User: An exposed valine juts from a helix of bacterial glutaredoxin, with acidic residues close by. How does an antibody Fv approach such a site? These are the sequences, numbered sequentially along each chain.

Target: MRTLEIELFTSPGCPRCARLRTLVDAYAARARSGVHVCVVDVVAELDRAVELGVRATPALVVDGRLVLTGTPTPARLRSLLDERLGRSRGKRE

Starting design: VH: QVQLQQPGAELVKPGASVKLSCKASGYDFTSYLMHWVKQRPGRGLEWIGRILPKTGNIAYNEKFKSKATLTVDKPSSTAYMALSSLTSADSAVYYCARLISQSKSDSDYWGQGTTLTVSS VL: QAVVTQESALTTSPGETVTLTCRSSTGAVGDGNYANWVQEKPDHLFTGLIGGTSSRFPGVPARFSGSLIGDKAALTITGGQTEDEAIYFCALVTFFSYVFGGGTKLTVL

A model of the two together, with the target as the first chain:
Amino acid sequence: MRTLEIELFTSPGCPRCARLRTLVDAYAARARSGVHVCVVDVVAELDRAVELGVRATPALVVDGRLVLTGTPTPARLRSLLDERLGRSRGKRE
Amino acid sequence: QVQLQQPGAELVKPGASVKLSCKASGYDFTSYLMHWVKQRPGRGLEWIGRILPKTGNIAYNEKFKSKATLTVDKPSSTAYMALSSLTSADSAVYYCARLISQSKSDSDYWGQGTTLTVSS
Amino acid sequence: QAVVTQESALTTSPGETVTLTCRSSTGAVGDGNYANWVQEKPDHLFTGLIGGTSSRFPGVPARFSGSLIGDKAALTITGGQTEDEAIYFCALVTFFSYVFGGGTKLTVL
Repeated sequence: MRTLEIELFTSPGCPRCARLRTLVDAYAARARSGVHVCVVDVVAELDRAVELGVRATPALVVDGRLVLTGTPTPARLRSLLDERLGRSRGKRE
Repeated sequence: QVQLQQPGAELVKPGASVKLSCKASGYDFTSYLMHWVKQRPGRGLEWIGRILPKTGNIAYNEKFKSKATLTVDKPSSTAYMALSSLTSADSAVYYCARLISQSKSDSDYWGQGTTLTVSS
Repeated sequence: QAVVTQESALTTSPGETVTLTCRSSTGAVGDGNYANWVQEKPDHLFTGLIGGTSSRFPGVPARFSGSLIGDKAALTITGGQTEDEAIYFCALVTFFSYVFGGGTKLTVL
């Protein structure tokens, strides 16, 4: 079982980014293991952010792919991350 | 060892178009944003836009959106900027630059600039 | 679009400390942007000094430092030297833009 890598792309002084961070941290805590979260400053990593297709902050990149932009509902965030965590654990439907 | 090579000068007539080149060497051309900057005497620097060669993703300064077109040729590691409908206001030195927002292991690199003269 | 304003000219002497400032028309520097600093010497020799408001690029002498002072970015040269005579541009950098100021001509006498 490998770790689901979550990167939260943020910009300076972004309240919506703080809100998404809280939701992602809560998700990682409930998962107990196999979820790694880091915060990425979009301006400090500008070239990579453009390469990943980030066009606004906050943005969520999971296992190197852009998954969403903005601040989703907690239920939508959980659904998106649960689907990807299932793939990372090698389960198929 | 990073180098950005630009022609020294271009002379063109009003109303024409020109395509300025910037040949990169000494680094992975496709992985870094290439920026274009205009400098007129006494007017400082103006950012024109940027392109990521790997994906072709472009951002323009709104002031230049109808004036400039950015392209790349990945095999030759060359960036291009086309300027259309030239007027005397387009006479300037134009730089290509690999600009880094923040990095301990990397720096900004600038071409020597192409002096564009628009004259009848 | 933001207008970035710098002092047009400053004079200092060798060994003195001088501070250049950079102001945005759209709000405080640091609110959704970073300030970068670049030095221009004759003939069109550009050298990046500071990125991310306060991070020196590799090889830049320690006498150059970047900071925020109030709602402005600042470039401080501590113990300035004669070779520091140059034009200094700041740029405000966001995800979408790179906006230069008019430049400050620093004279070292």

Expert: That valine is the target's V50. It shares a helix with L46, D47 and E51, while D41 lies on a strand and P12, V42, V43, A44, V54 and R55 sit in loops. All structures and outcomes here come from computation, not measurement. Each round is compared with the baseline, the best design so far.

User: What comes of heavy-chain Q102->W in CDR-H3 with light-chain Y34->N in CDR-L1?

Expert: The pair ranks lower and is dropped. In the baseline, Q102 rests on the target's A44, while Y34 packs against the target's P12, D41 and V43 and hydrogen-bonds to D41. The variant cannot be placed reliably, so either added bulk or lost aromatic packing could be responsible.

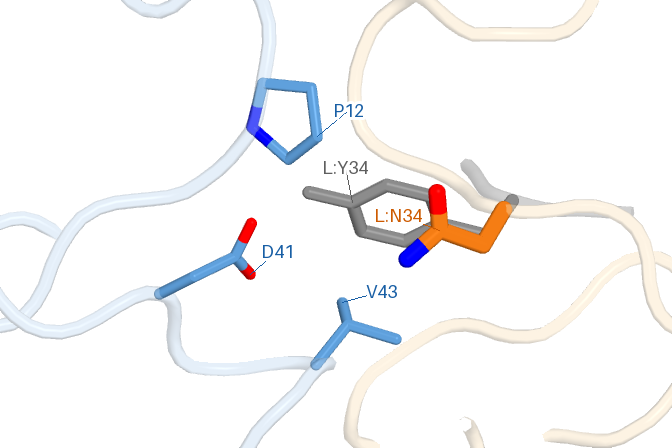
Light-chain Y34->N, laid onto the earlier design's pose, near the target's P12, D41 and V43, with the old side chain gray, the new one orange and target residues blue. In every panel, a dashed line is a polar contact in that particular model; the description keeps to bonds found in a majority of the models.

User: And heavy-chain Y32->K in CDR-H1?

Expert: It is a predicted gain and becomes the baseline. Both side chains only graze the target's D47, and heavy-chain L33 loses its backbone hydrogen bond to that residue. A positive charge may suit the acidic surroundings, but the contacts do not explain the result.

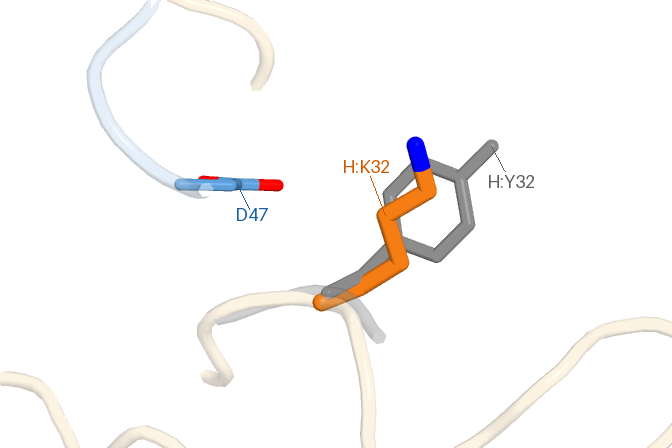
Heavy-chain Y32->K beside the target's D47.

User: What about heavy-chain S31->N in CDR-H1 with heavy-chain R50->K in CDR-H2?

Expert: The variant scores far below the baseline and is discarded. S31 only brushes the target's D47, and R50 the target's L46 and V50. Such light contacts do not account for the result, and the variant has no dependable pose to inspect.

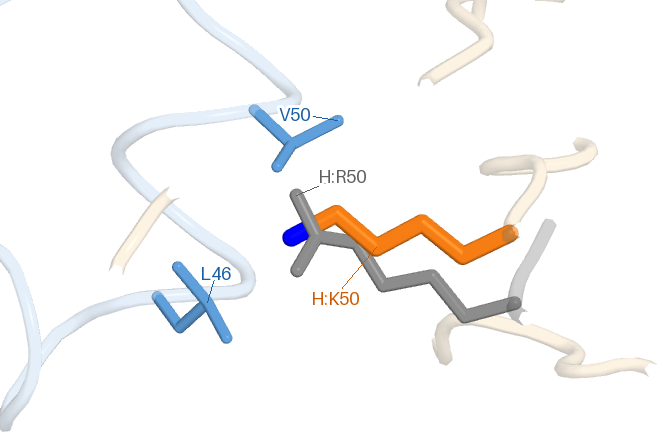
Heavy-chain R50->K near the target's L46 and V50.

User: How does heavy-chain Q102->L fare?

Expert: It ranks about level, so glutamine stays. Leucine lies against the target's A44 just as glutamine does, which suggests that this contact needs no amide.

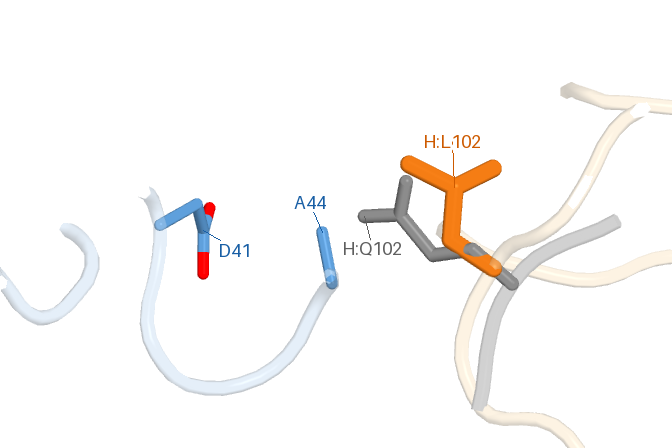
Heavy-chain Q102->L near the target's D41 and A44.

User: What happens with heavy-chain L33->Y in CDR-H1 and light-chain F96->M in CDR-L3?

Expert: The modelled interface deteriorates sharply, and neither swap is kept. L33 nestles against the target's L46, D47 and V50, and F96 lies on the target's R55. Tyrosine may be too large for that spot on the helix, but with paired swaps and no trustworthy pose, this is only an inference.

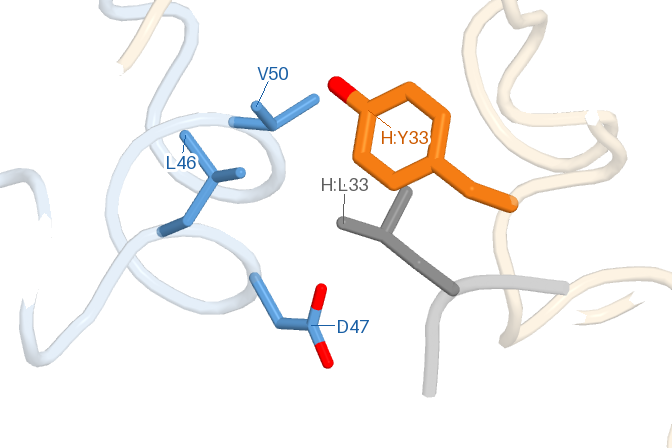
Heavy-chain L33->Y with the target's L46, D47 and V50.

User: And heavy-chain S101->A in CDR-H3?

Expert: The ranking hardly moves, and the baseline stands. Serine packs on the target's V43 and hydrogen-bonds to its backbone, whereas alanine lacks the hydroxyl and only skims V43. That bond appears dispensable.

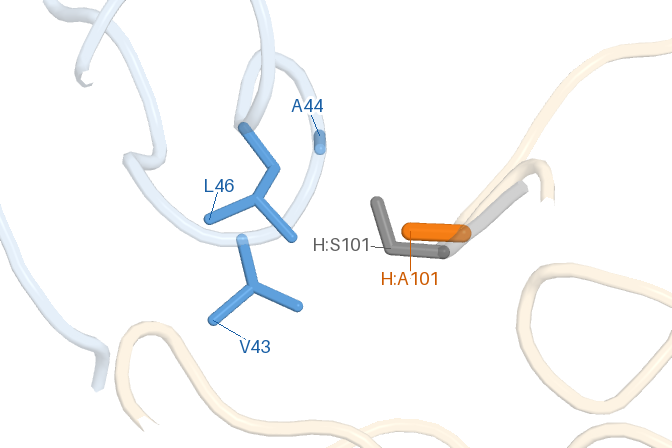
Heavy-chain S101->A near the target's V43, A44 and L46.

User: What does light-chain F95->V do in CDR-L3?

Expert: It underperforms in silico and is set aside. Phenylalanine spans the target's V42, L46, V50, V54 and R55, but valine reaches only V42 and L46. On the heavy chain, K32 gains a salt bridge and L33 a backbone hydrogen bond to the target's D47, and R50 settles on the target's V50. These evidently do not make up for a side chain that is probably too short for this largely hydrophobic patch.

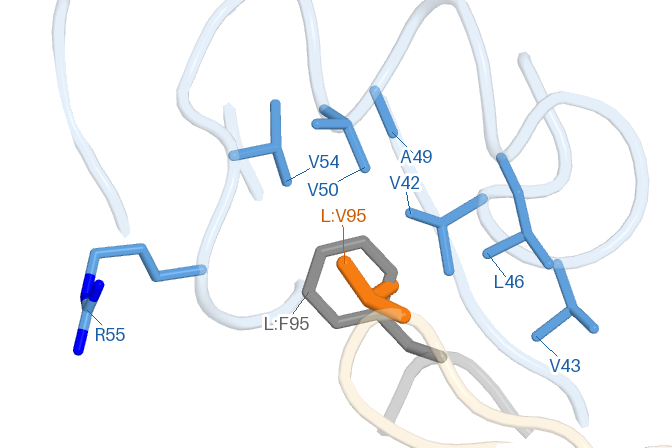
Light-chain F95->V among the target's V42, V43, L46, A49, V50, V54 and R55.

User: How about heavy-chain L33->W with light-chain T94->L in CDR-L3?

Expert: They bring a large predicted loss and are not retained. T94 has only a glancing contact with the target's V43, while L33 sits against the helix. No reliable pose emerges. Both variants with an aromatic at heavy-chain 33 fall steeply, which points to crowding, although neither isolates that swap.

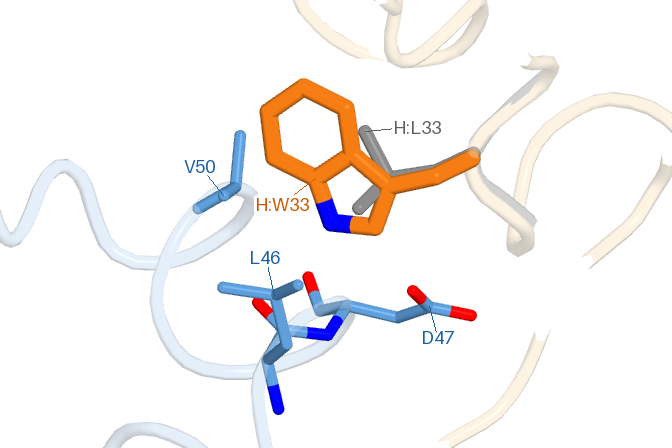
Heavy-chain L33->W, laid onto the earlier design's pose, with the target's L46, D47 and V50.

User: What if light-chain Y34->N is paired with heavy-chain L52->H in CDR-H2?

Expert: This scores about even with the baseline, which is unchanged. Histidine takes over leucine's packing on the target's V50 and E51. Asparagine keeps the target's V43 but lets go of P12 and D41. Possibly compensating, heavy-chain L33 regains its bond to D47, heavy-chain T55 meets E51, and light-chain V93 meets V43. Since N34 is tolerated here, W102 looks the likelier cause of the first round's loss, though the backgrounds differ.

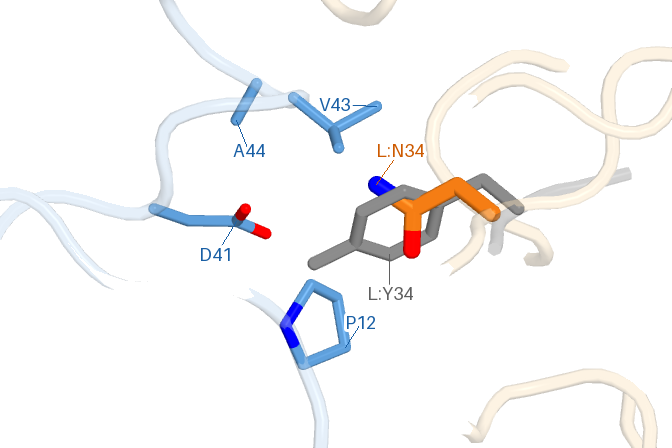
Light-chain Y34->N near the target's P12, D41, V43 and A44.

User: And light-chain D31->M in CDR-L1?

Expert: There is no appreciable predicted change, so aspartate remains. It lies at the fringe of the target's P12 and G13, and methionine finds no lasting contact. The position seems peripheral.

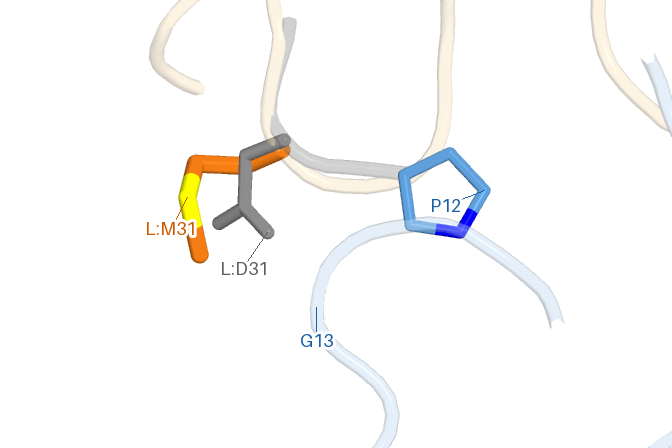
Light-chain D31->M near the target's P12 and G13.

User: What follows from light-chain Y34->K with light-chain F95->L?

Expert: The modelled interface improves, and both swaps enter the baseline. Lysine preserves tyrosine's packing on the target's P12, D41 and V43, and replaces the hydrogen bond to D41 with a salt bridge. Leucine gives up the target's L46 and V50 but holds V42, V54 and R55. Heavy-chain L33 also recovers its bond to D47, and light-chain V93 packs on V43. The charge pair is a plausible contributor, and leucine reaches the loop residues that valine misses, but the credit cannot be divided.

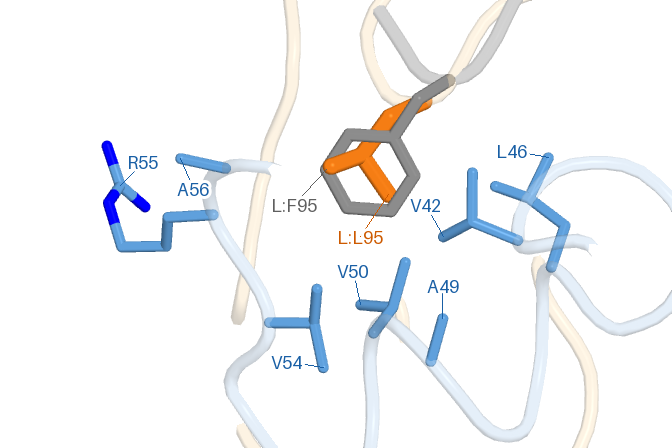
Light-chain F95->L among the target's V42, L46, A49, V50, V54, R55 and A56.

User: How do heavy-chain I100->F and S101->P in CDR-H3 compare?

Expert: They rank lower and are left behind. I100 has no persistent target contact, and phenylalanine merely grazes the target's D47. Proline trades serine's contact with A44 and hydrogen bond to V43 for packing on the target's V43 and L46. Alanine loses that bond without penalty, so a stiffened loop or the bulk of F100 seems the likelier cause.

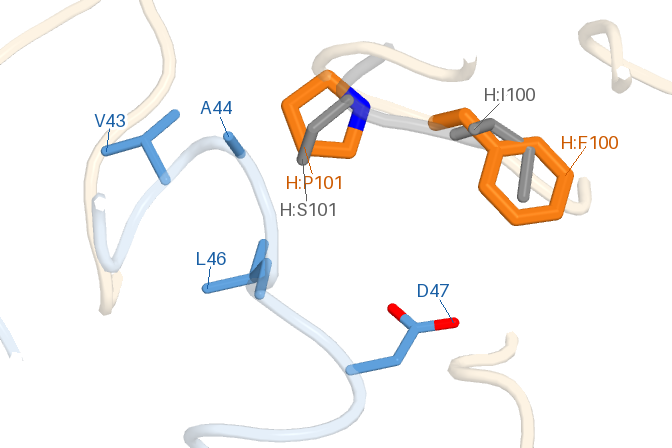
Heavy-chain S101->P and I100->F near the target's V43, A44, L46 and D47.

User: And light-chain T94->S?

Expert: The result is essentially a tie, and threonine stays. Either residue only brushes the target's V43 and L46, so the methyl group seems to matter little. Heavy-chain L33's bond to D47 disappears without evident cost.

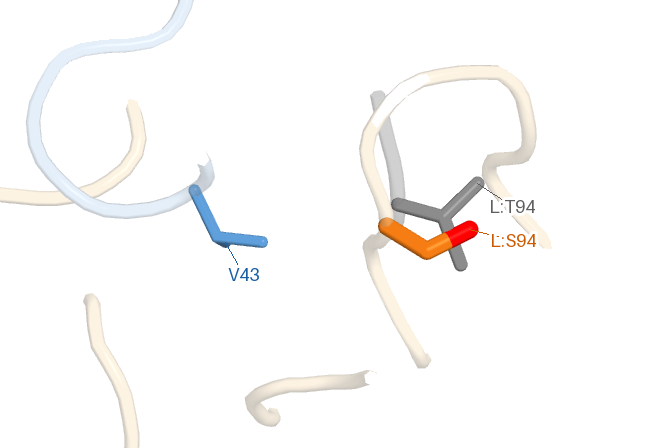
Light-chain T94->S beside the target's V43.

User: What about light-chain F96->I with light-chain Y98->W, both in CDR-L3?

Expert: The pair outperforms the baseline in silico and replaces it. Isoleucine gives up phenylalanine's contact with the target's R55, while tryptophan packs on the target's L46, which tyrosine does not steadily reach. Heavy-chain R50 now meets the target's V50 and heavy-chain S101 meets L46, although L33's bond to D47 is lost. Fuller burial of the helix's hydrophobic face may explain the gain, but neither swap is tested alone.

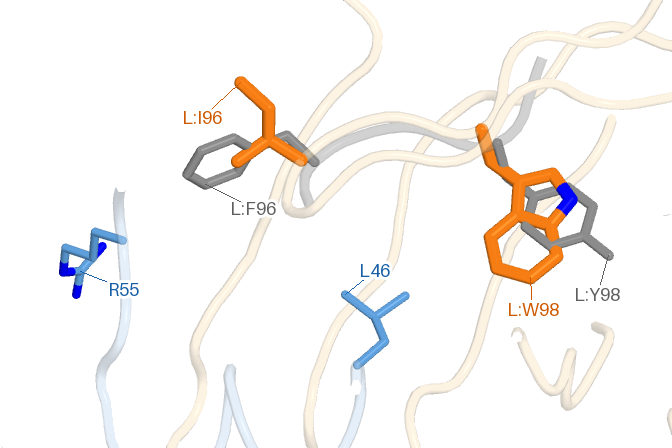
Light-chain F96->I and Y98->W with the target's L46 and R55.

User: And heavy-chain N57->H in CDR-H2 with light-chain L95->I?

Expert: They rank much the same as the baseline and are not adopted. Histidine hydrogen-bonds to the backbone of the target's V50, where asparagine packs on that residue, and isoleucine matches leucine on V42, V54 and R55. Heavy-chain T55 reaches the target's E51, heavy-chain I58 forms a backbone hydrogen bond to the target's R55, and light-chain I96 packs on R55. Additional contacts need not bring a predicted gain.

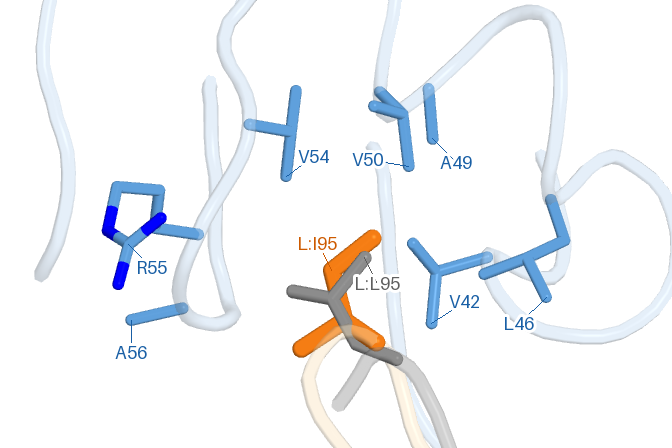
Light-chain L95->I among the target's V42, L46, A49, V50, V54, R55 and A56.

User: Which design comes out best overall?

Expert: The one carrying heavy-chain Y32->K and light-chain Y34->K, F95->L, F96->I and Y98->W. It ranks far above the start and has a confidently predicted interface.

Final design: VH: QVQLQQPGAELVKPGASVKLSCKASGYDFTSKLMHWVKQRPGRGLEWIGRILPKTGNIAYNEKFKSKATLTVDKPSSTAYMALSSLTSADSAVYYCARLISQSKSDSDYWGQGTTLTVSS VL: QAVVTQESALTTSPGETVTLTCRSSTGAVGDGNKANWVQEKPDHLFTGLIGGTSSRFPGVPARFSGSLIGDKAALTITGGQTEDEAIYFCALVTLISWVFGGGTKLTVL

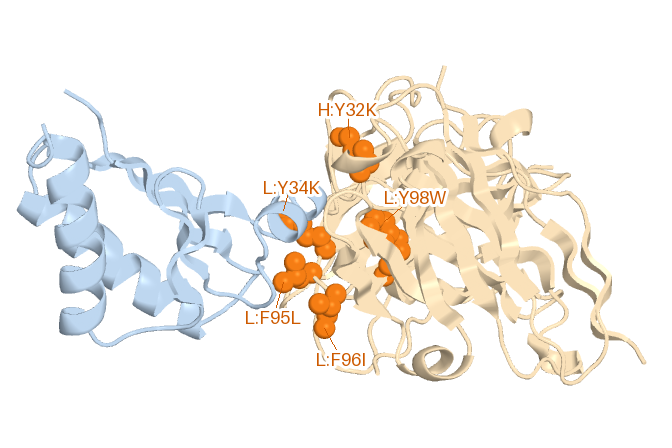
The whole final complex, with the target pale blue, the binder pale orange and side chains that differ from the start as orange spheres.

User: So what does this target want from a binder?

Expert: The predictions favor hydrophobic cover with positive charges around it. Heavy-chain L33 and L52 and light-chain W98 cover the target's helix around L46 and V50, helped by heavy-chain R50 and N57. Light-chain 95 suits a hydrophobic side chain long enough to span the target's V42, V54 and R55, such as leucine or isoleucine. Light-chain V93 and heavy-chain S101 and Q102 lie against the target's V43–A44 loop, and light-chain G32 makes a backbone hydrogen bond with the target's P12.

Lysines suit the acidic spots: light-chain K34 pairs with the target's D41, heavy-chain K54 pairs with E51, and lysine is preferred to tyrosine at heavy-chain 32, near D47.

The predictions disfavor valine at light-chain 95. On the weaker evidence of paired swaps, they also argue against aromatics at heavy-chain 33, tryptophan at heavy-chain 102, and the heavy-chain combinations F100 with P101 and N31 with K50.